# Shaping a minibinder against ATP:cob(I)alamin adenosyltransferase

ATP:cob(I)alamin adenosyltransferase is the enzyme that attaches an adenosyl group to vitamin B12 to make its coenzyme form. The site considered here consists mostly of loops and helices, with exposed backbone, hydrophobic side chains and scattered charges.

Target sequence: MLTIKRLDINDARALIAGARVRADEIGVPMCIAITDEGGNLIAFERMDGGKVTSSTIAIDKSFTASAAKKATHEYGASSQPGAPAYGISAAIGGRLMVVGGGLPVIVDGEVVGGIGVSSGTPGQDQDVAQAGIDAFLKQVS

The starting design is an 83-residue minibinder: SALAELRAEYAYIMALFRRLVERSNGEGLEQLFPNFEYNMVVALEEYRDYLTEEEYREARAELERQVAEFRALVRARIARAAQ

The predicted pose of the binder on its target:
């Protein structure tokens, strides 16, 4: 039997709020998705001006980061033979997102969910996602 | 440049998916076709607003060439697994 930590809706809102602040600062409206520890969607926000096509992309980045417990841009290193995530892309049925902007949400060394951001370049998306995490962690510390 | 960053992103995606094909036993490899293409299209779309029309045409043509290359890679791996 396992005991797990799980993000609640207020945690998801805090993550989104932090990401929105950074998106506003850089002037790039985003799609932002929060998933639980199993990769299931908790909350989603498309900022006004965010690309409609980025809605699914943000959700997939969030799902990938949570389910694989890795940032979406780090898969190259983790897919090598002997790496923990070796083979994971084939196992998740084509939902693997390797473009940057998905980050695991980690509390006390445990992945409790994921955040996914899209509508900017991969670097902008990752910057915004990290800001969401930083703001959330500051509130729970 | 945005075009140079996008080409680096294409190369990163291709390298990762080549390793997935290489390490596979050959089963279900066709499932990778839509996932590879999806990631390539996502990369292109995320840079779209930073590309001129000419740069976009070049990036789209490169994407199509790499999709064709990846399909050939998968078919070759499947053929080897059948031996």
């Amino acid at each position: 039997m396992l005991t797990i930590k799980r993000l609640d809706i207020n945690d998801a809102r805090a993550l989104i709020a932090g990401a929105r602040v950074r998106a506003d600062e850089i002037g790039v409206p985003m799609c932002i998705a929060i998933t639980d520890e199993g990769g299931n969607l908790i909350a989603f926000e498309r900022m006004d001006g965010g690309k409609v096509t980025s809605s699914t992309i943000a959700i997939d980045k969030s799902f990938t980061a949570s389910a694989a417990k890795k940032a979406t841009h780090e898969y190259g290193a983790s897919s090598q033979p002997g790496a923990p995530a070796y083979g994971i892309s084939a196992a998740i049925g084509g939902r693997l997102m390797v473009v940057g902007g998905g980050l695991p949400v980690i509390v006390d060394g445990e992945v409790v969910g994921g955040i996914g951001v899209s509508s900017g370049t991969p670097g902008q998306d990752q910057d915004v996602a990290q800001a969401g995490i930083d703001a959330f962690l500051k509130q729970v510390s | 440049s945005a075009l140079a960053e996008l080409r680096a992103e294409y190369a990163y995606i291709m390298a990762l998916f080549r390793r997935l094909v290489e390490r596979s036993n050959g089963e279900g490899l066709e499932q990778l076709f839509p996932n590879f293409e999806y990631n390539m299209v996502v990369a292109l779309e995320e840079y779209r607003d930073y590309l001129t029309e000419e740069e976009y045409r070049e990036a789209r043509a490169e994407l199509e060439r790499q999709v064709a290359e990846f399909r050939a890679l998968v078919r070759a791996r499947i053929a080897r697994a059948a031996q």

All structures and binding effects here are computed predictions, and experiments might show something different. Each step alters the parent, meaning the best design so far, and is judged against it.

## The end of helix 2

The first step is E46D, and predicted affinity falls. The binder's Glu46, on helix 2, forms a salt bridge with target Lys61 and a hydrogen bond with target Ser118. Aspartate loses both, resting against target Pro122 and staying near the like charge of Asp125. One carbon shorter, it probably cannot reach the partners that offset this repulsion.

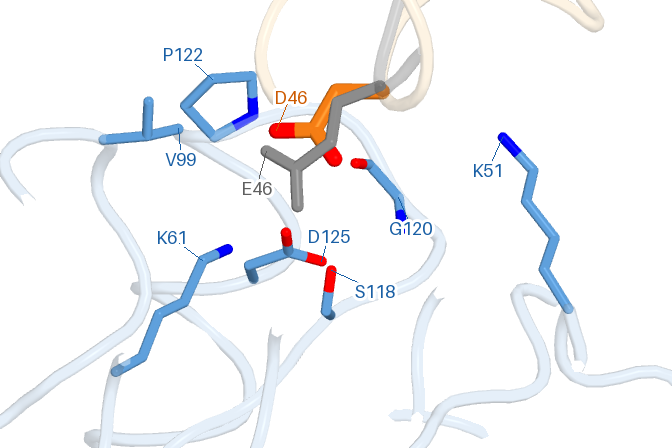
E46D near target Lys61, Ser118 and Asp125, with the old side chain gray, the new one orange and target residues blue. Here and below, any dashes link polar atoms that lie close in one sampled model; the text goes by what most predictions agree on, which may be fewer bonds.

With E46Q, predicted affinity also falls. Glutamine keeps the length and hydrogen-bonds to the target's Ser118, Asp125 and Gly120 backbone, but the salt bridge is gone, as are some helix 1 contacts. Pairing with Lys61 seems worth more than relieving the repulsion.

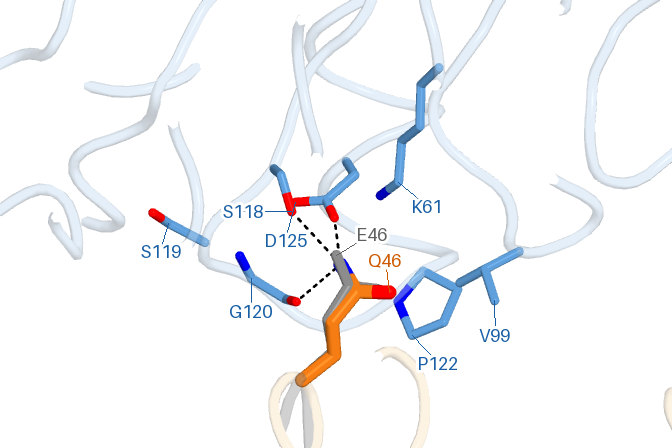
E46Q among target Lys61, Ser118, Gly120 and Asp125.

Next door, Y47L makes predicted affinity fall sharply. The binder's Tyr47 lies across target Thr121 and Pro122, while leucine reaches only Thr121. The binder shifts, and helix 1 loses contacts with target Tyr75 and Val98, suggesting that the broad ring helps seat the whole interface.

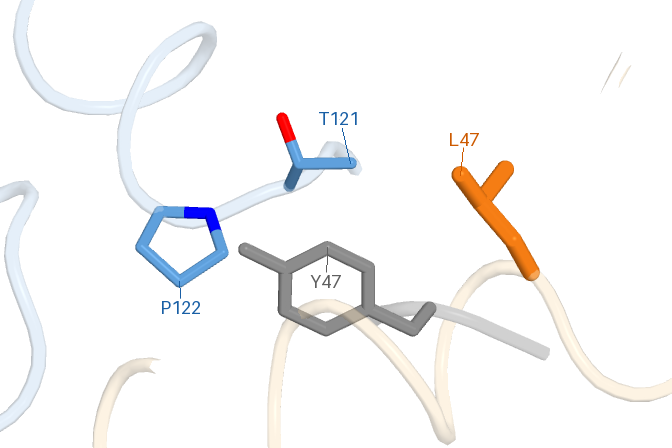
Y47L beside target Thr121 and Pro122.

## The far end of helix 1

R23L leaves predicted affinity about level, and the parent stays. Arginine and leucine both rest on target Pro81, so the charge appears to contribute little here.

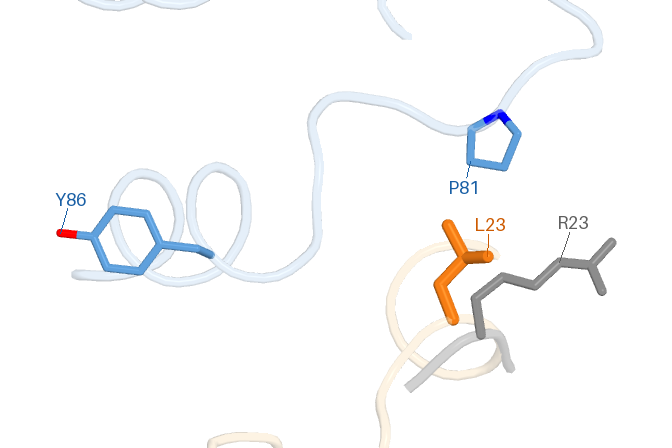
R23L near target Pro81 and Tyr86.

Predicted affinity falls steeply with L20Q. The binder's Leu20 has no consistent target contact in this parent, and the variant has no reliable placement, so contacts do not explain the result. A polar side chain may disturb the packing between the binder's own helices.

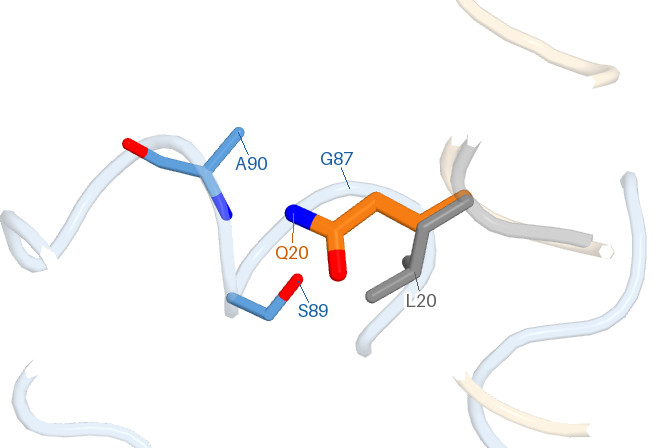
L20Q, overlaid on the parent's pose, near target Gly87, Ser89 and Ala90.

## Along helix 2 and into the loop

The next step, E46N, makes predicted affinity fall. Asparagine only grazes target Lys61, Ser118 and their neighbours, and helix 1 again loses contacts. Together, the replacements at binder position 46 suggest that both glutamate's reach and its charge matter.

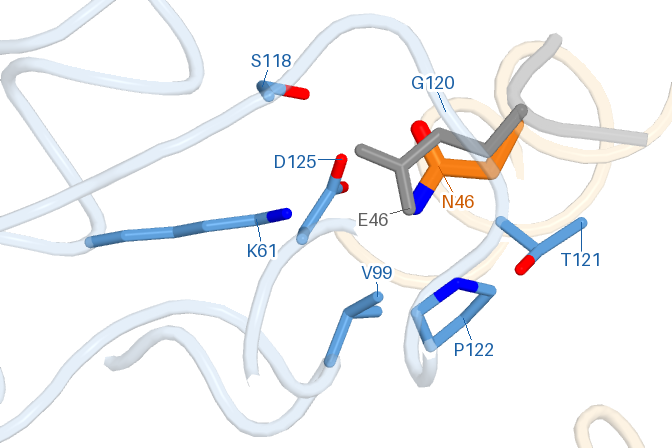
E46N with target Lys61, Ser118, Pro122 and Asp125.

Y47I brings a large fall in predicted affinity. No dependable bound arrangement emerges, so the new contacts are unknown. Like leucine, isoleucine is hydrophobic but lacks the flat ring that covers target Thr121 and Pro122, which points to shape as the requirement.

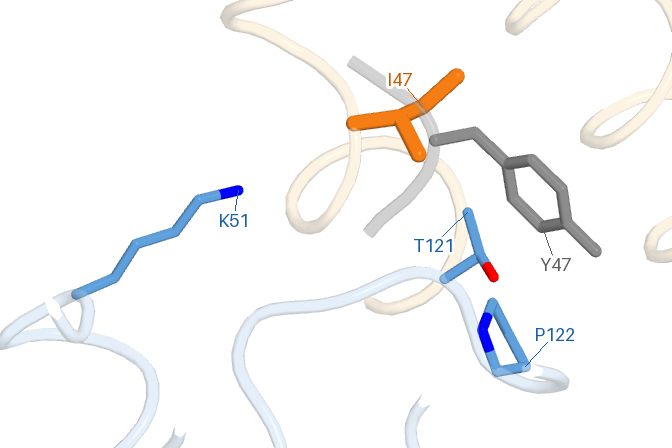
Y47I with target Lys51, Thr121 and Pro122.

After D49T, predicted affinity falls sharply. The binder's Asp49, in the loop after helix 2, forms a salt bridge with target Lys51. Neutral threonine cannot do this, which may be why the variant's position on the target becomes uncertain.

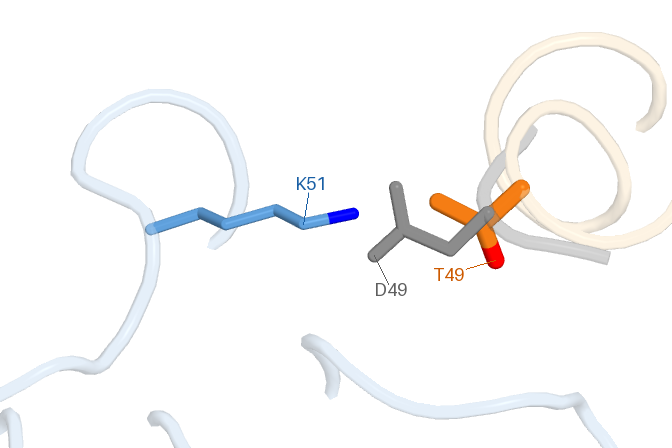
D49T beside target Lys51.

For N39W, predicted affinity falls far below the parent's. The small amide of binder Asn39 hydrogen-bonds to the backbone of target Leu96 and Val98 while lying against Met97. Tryptophan is probably too bulky and cannot reproduce that bonding pattern, and the variant finds no convincing fit.

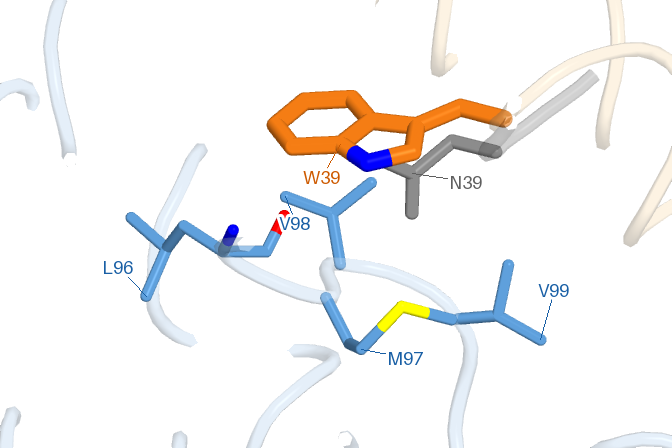
N39W against target Leu96, Met97, Val98 and Val99.

## The hydrophobic face of the helices

With L6A + L16I + R23A, predicted affinity rises, and this design becomes the parent. On helix 1, Ile16 keeps leucine's contacts with target Tyr75 and Val98 and adds Gly76. Binder Ala23 gives up the contact with target Pro81, and position 6 has no lasting contact before or after. A closer fit by isoleucine is plausible, but no single change can take the credit.

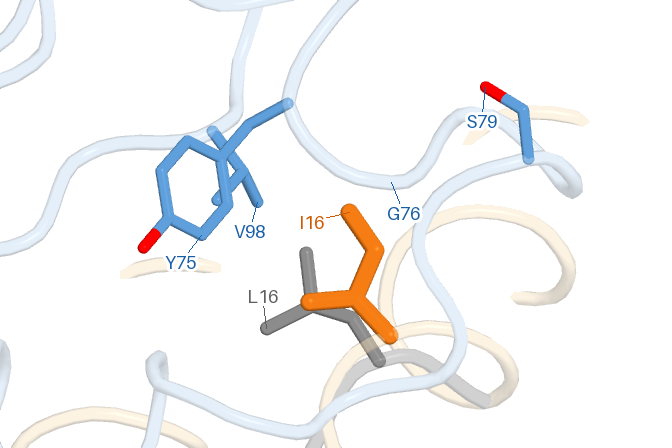
L16I with target Tyr75, Gly76, Ser79 and Val98.

L20F + L29I + L32F leaves predicted affinity essentially unchanged and is not kept. Binder Leu20 now touches target Ala85 and Tyr86, whereas Phe20 touches Ala85 and Leu96. On helix 2, Phe32 lies against target Tyr86 and Ser89, where leucine only brushes Ser89, and position 29 stays out of steady contact. The extra bulk seems tolerated without net benefit.

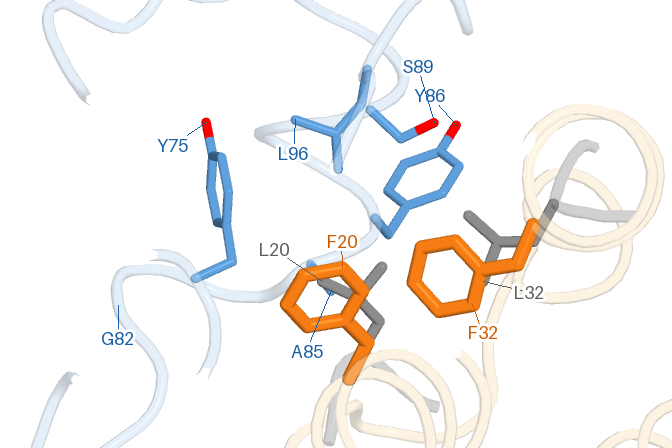
L20F and L32F near target Ala85, Tyr86, Ser89 and Leu96.

Predicted affinity falls heavily with I16V + L20S + L32A. All these binder side chains shrink, one turns polar, and the variant cannot be placed reliably. Lost hydrophobic packing, against the target or within the binder, is a likely cause. This agrees with L20Q, although the changes cannot be separated.

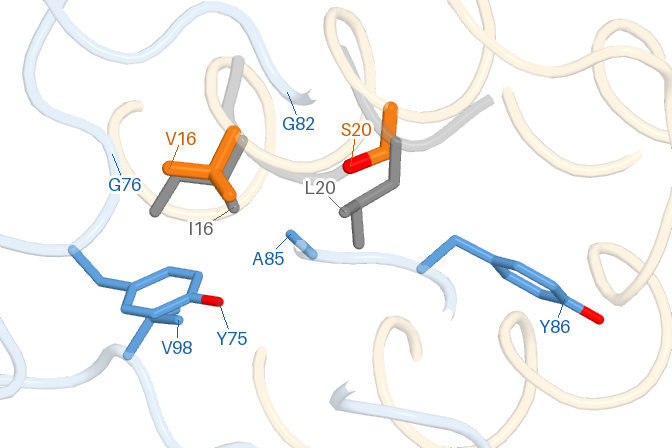
I16V and L20S, overlaid on the parent's pose, near target Tyr75, Ala85, Tyr86 and Val98.

## The early and middle turns of helix 2

N35I makes predicted affinity fall. Binder Asn35 hydrogen-bonds to target Ser89 and to the backbone of Gly94 and Leu96, while isoleucine merely leans on Gly94. Exposed loop backbone generally favors polar partners, and a hydrocarbon presumably leaves it unsatisfied.

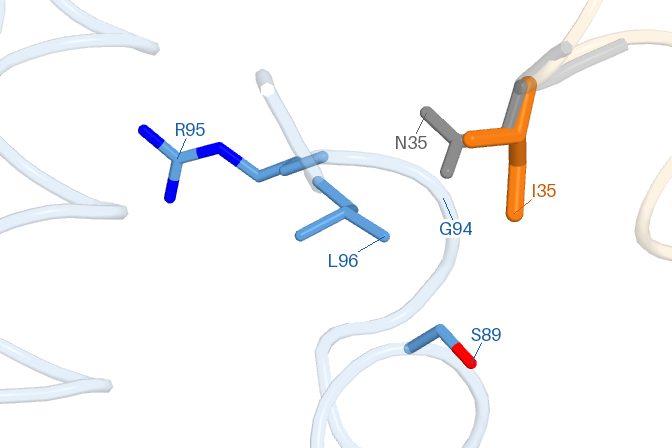
N35I beside target Ser89, Gly94, Arg95 and Leu96.

Predicted affinity rises with Y38R, which is carried forward. Binder Tyr38 hydrogen-bonds to target Asp60 and touches Ile57 and Met97. Arginine gives up Ile57 but keeps Met97, forms a salt bridge with Asp60, and hydrogen-bonds to target Thr56 and the Gly94 backbone. Its long stem and charged tip seem well matched to this mixed surface. Elsewhere, binder Tyr12 gains a bond to the backbone of target Glu74, and binder Phe17 meets target Leu96.

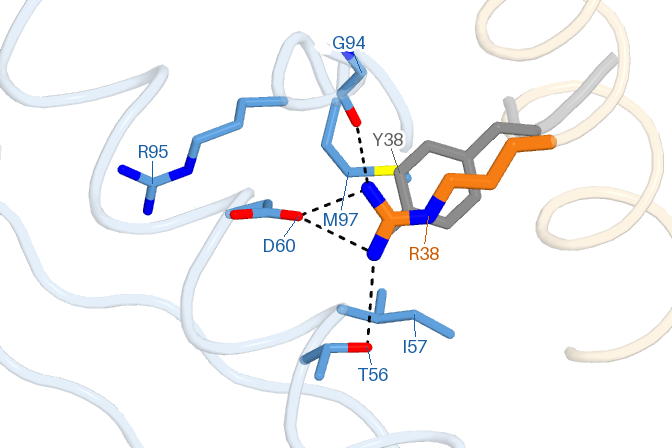
Y38R with target Thr56, Asp60, Gly94 and Met97.

Under L32E, predicted affinity falls. Binder Leu32, now resting on target Ala91, gives way to a glutamate that hydrogen-bonds to target Ser89. Helix 1 gains some contacts, but its Tyr12 loses backbone bonds and its Phe17 leaves target Leu96. The new bond probably fails to repay the cost of putting a charge on a nonpolar patch.

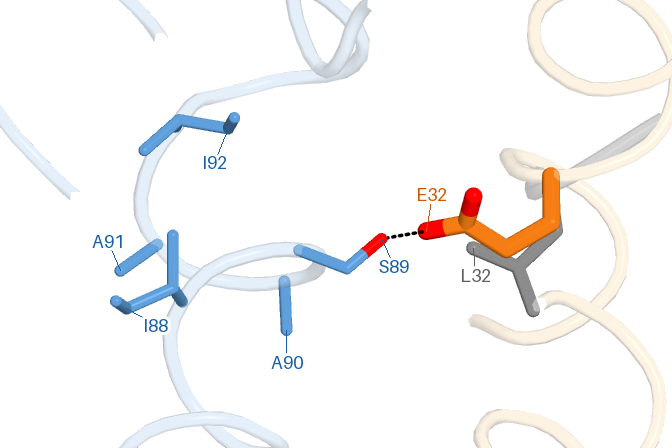
L32E near target Ile88, Ser89, Ala91 and Ile92.

R38L produces a steep fall in predicted affinity. Leucine retains the contact with target Met97 but loses the polar links to Thr56, Asp60 and Gly94, and the contacts that binder Tyr12 and Phe17 gained with arginine disappear. Since tyrosine and arginine both engage Asp60, a partner for that carboxylate appears important.

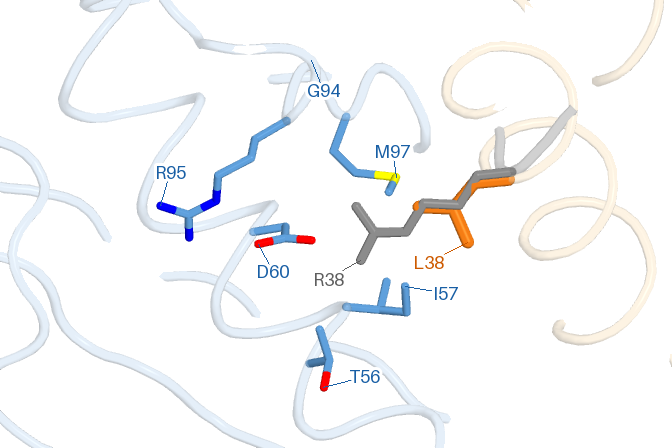
R38L with target Thr56, Asp60, Gly94 and Met97.

## The early turns of helix 1

With E9Y, predicted affinity rises, and the change is kept. Binder Glu9 only skims target Val99 and Pro122, whereas tyrosine settles against both and hydrogen-bonds to the backbone of target Gly100. A ring tipped with a hydroxyl plausibly suits a nonpolar surface beside exposed backbone. Binder Phe17 also gains contact with target Ala91, and binder Leu32 with target Ile88 and Ile92.

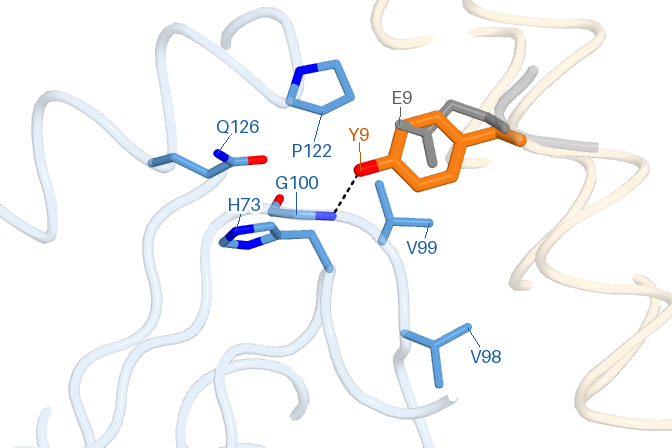
E9Y with target Val99, Gly100 and Pro122.

## The whole interface

The best design carries L6A + E9Y + L16I + R23A + Y38R. Its predicted affinity is far above the starting design's, and its interface is modelled with confidence.

Final sequence: SALAEARAYYAYIMAIFRRLVEASNGEGLEQLFPNFERNMVVALEEYRDYLTEEEYREARAELERQVAEFRALVRARIARAAQ

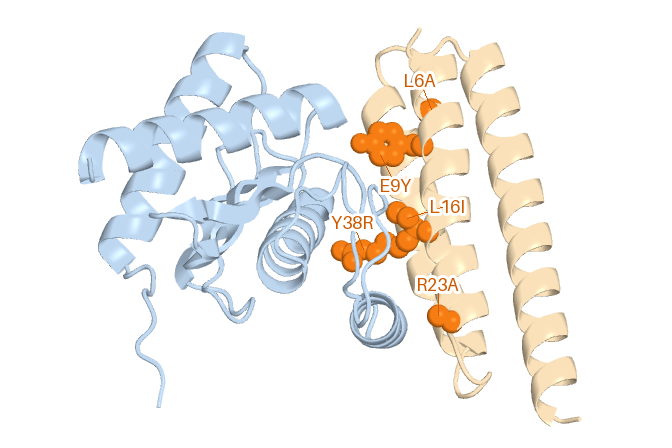
The final complex, with the target pale blue, the binder pale orange and side chains that differ from the start as orange spheres.

The predictions favor a binder that satisfies the backbone of the target's Gly94 to Gly100 loop while covering its hydrophobic side chains. Binder Asn35 and Asn39 supply small amides for this, and Tyr9 adds a ring and a hydroxyl. On either side, long charged side chains are preferred: binder Arg38 for target Asp60, and binder Glu46 for target Lys61.

They also favor an aromatic ring at binder position 47 and substantial hydrophobic side chains at 16, 20 and 32, though position 16 is only changed alongside others. Binder Asp49 is worth keeping, even though its salt bridge is absent from the final interface, while position 23 appears tolerant. The changes to avoid are shortening or neutralizing the binder's salt-bridge partners, replacing its backbone-binding asparagines with hydrophobic residues, trading Tyr47 for a branched side chain, and making position 20 or 32 polar.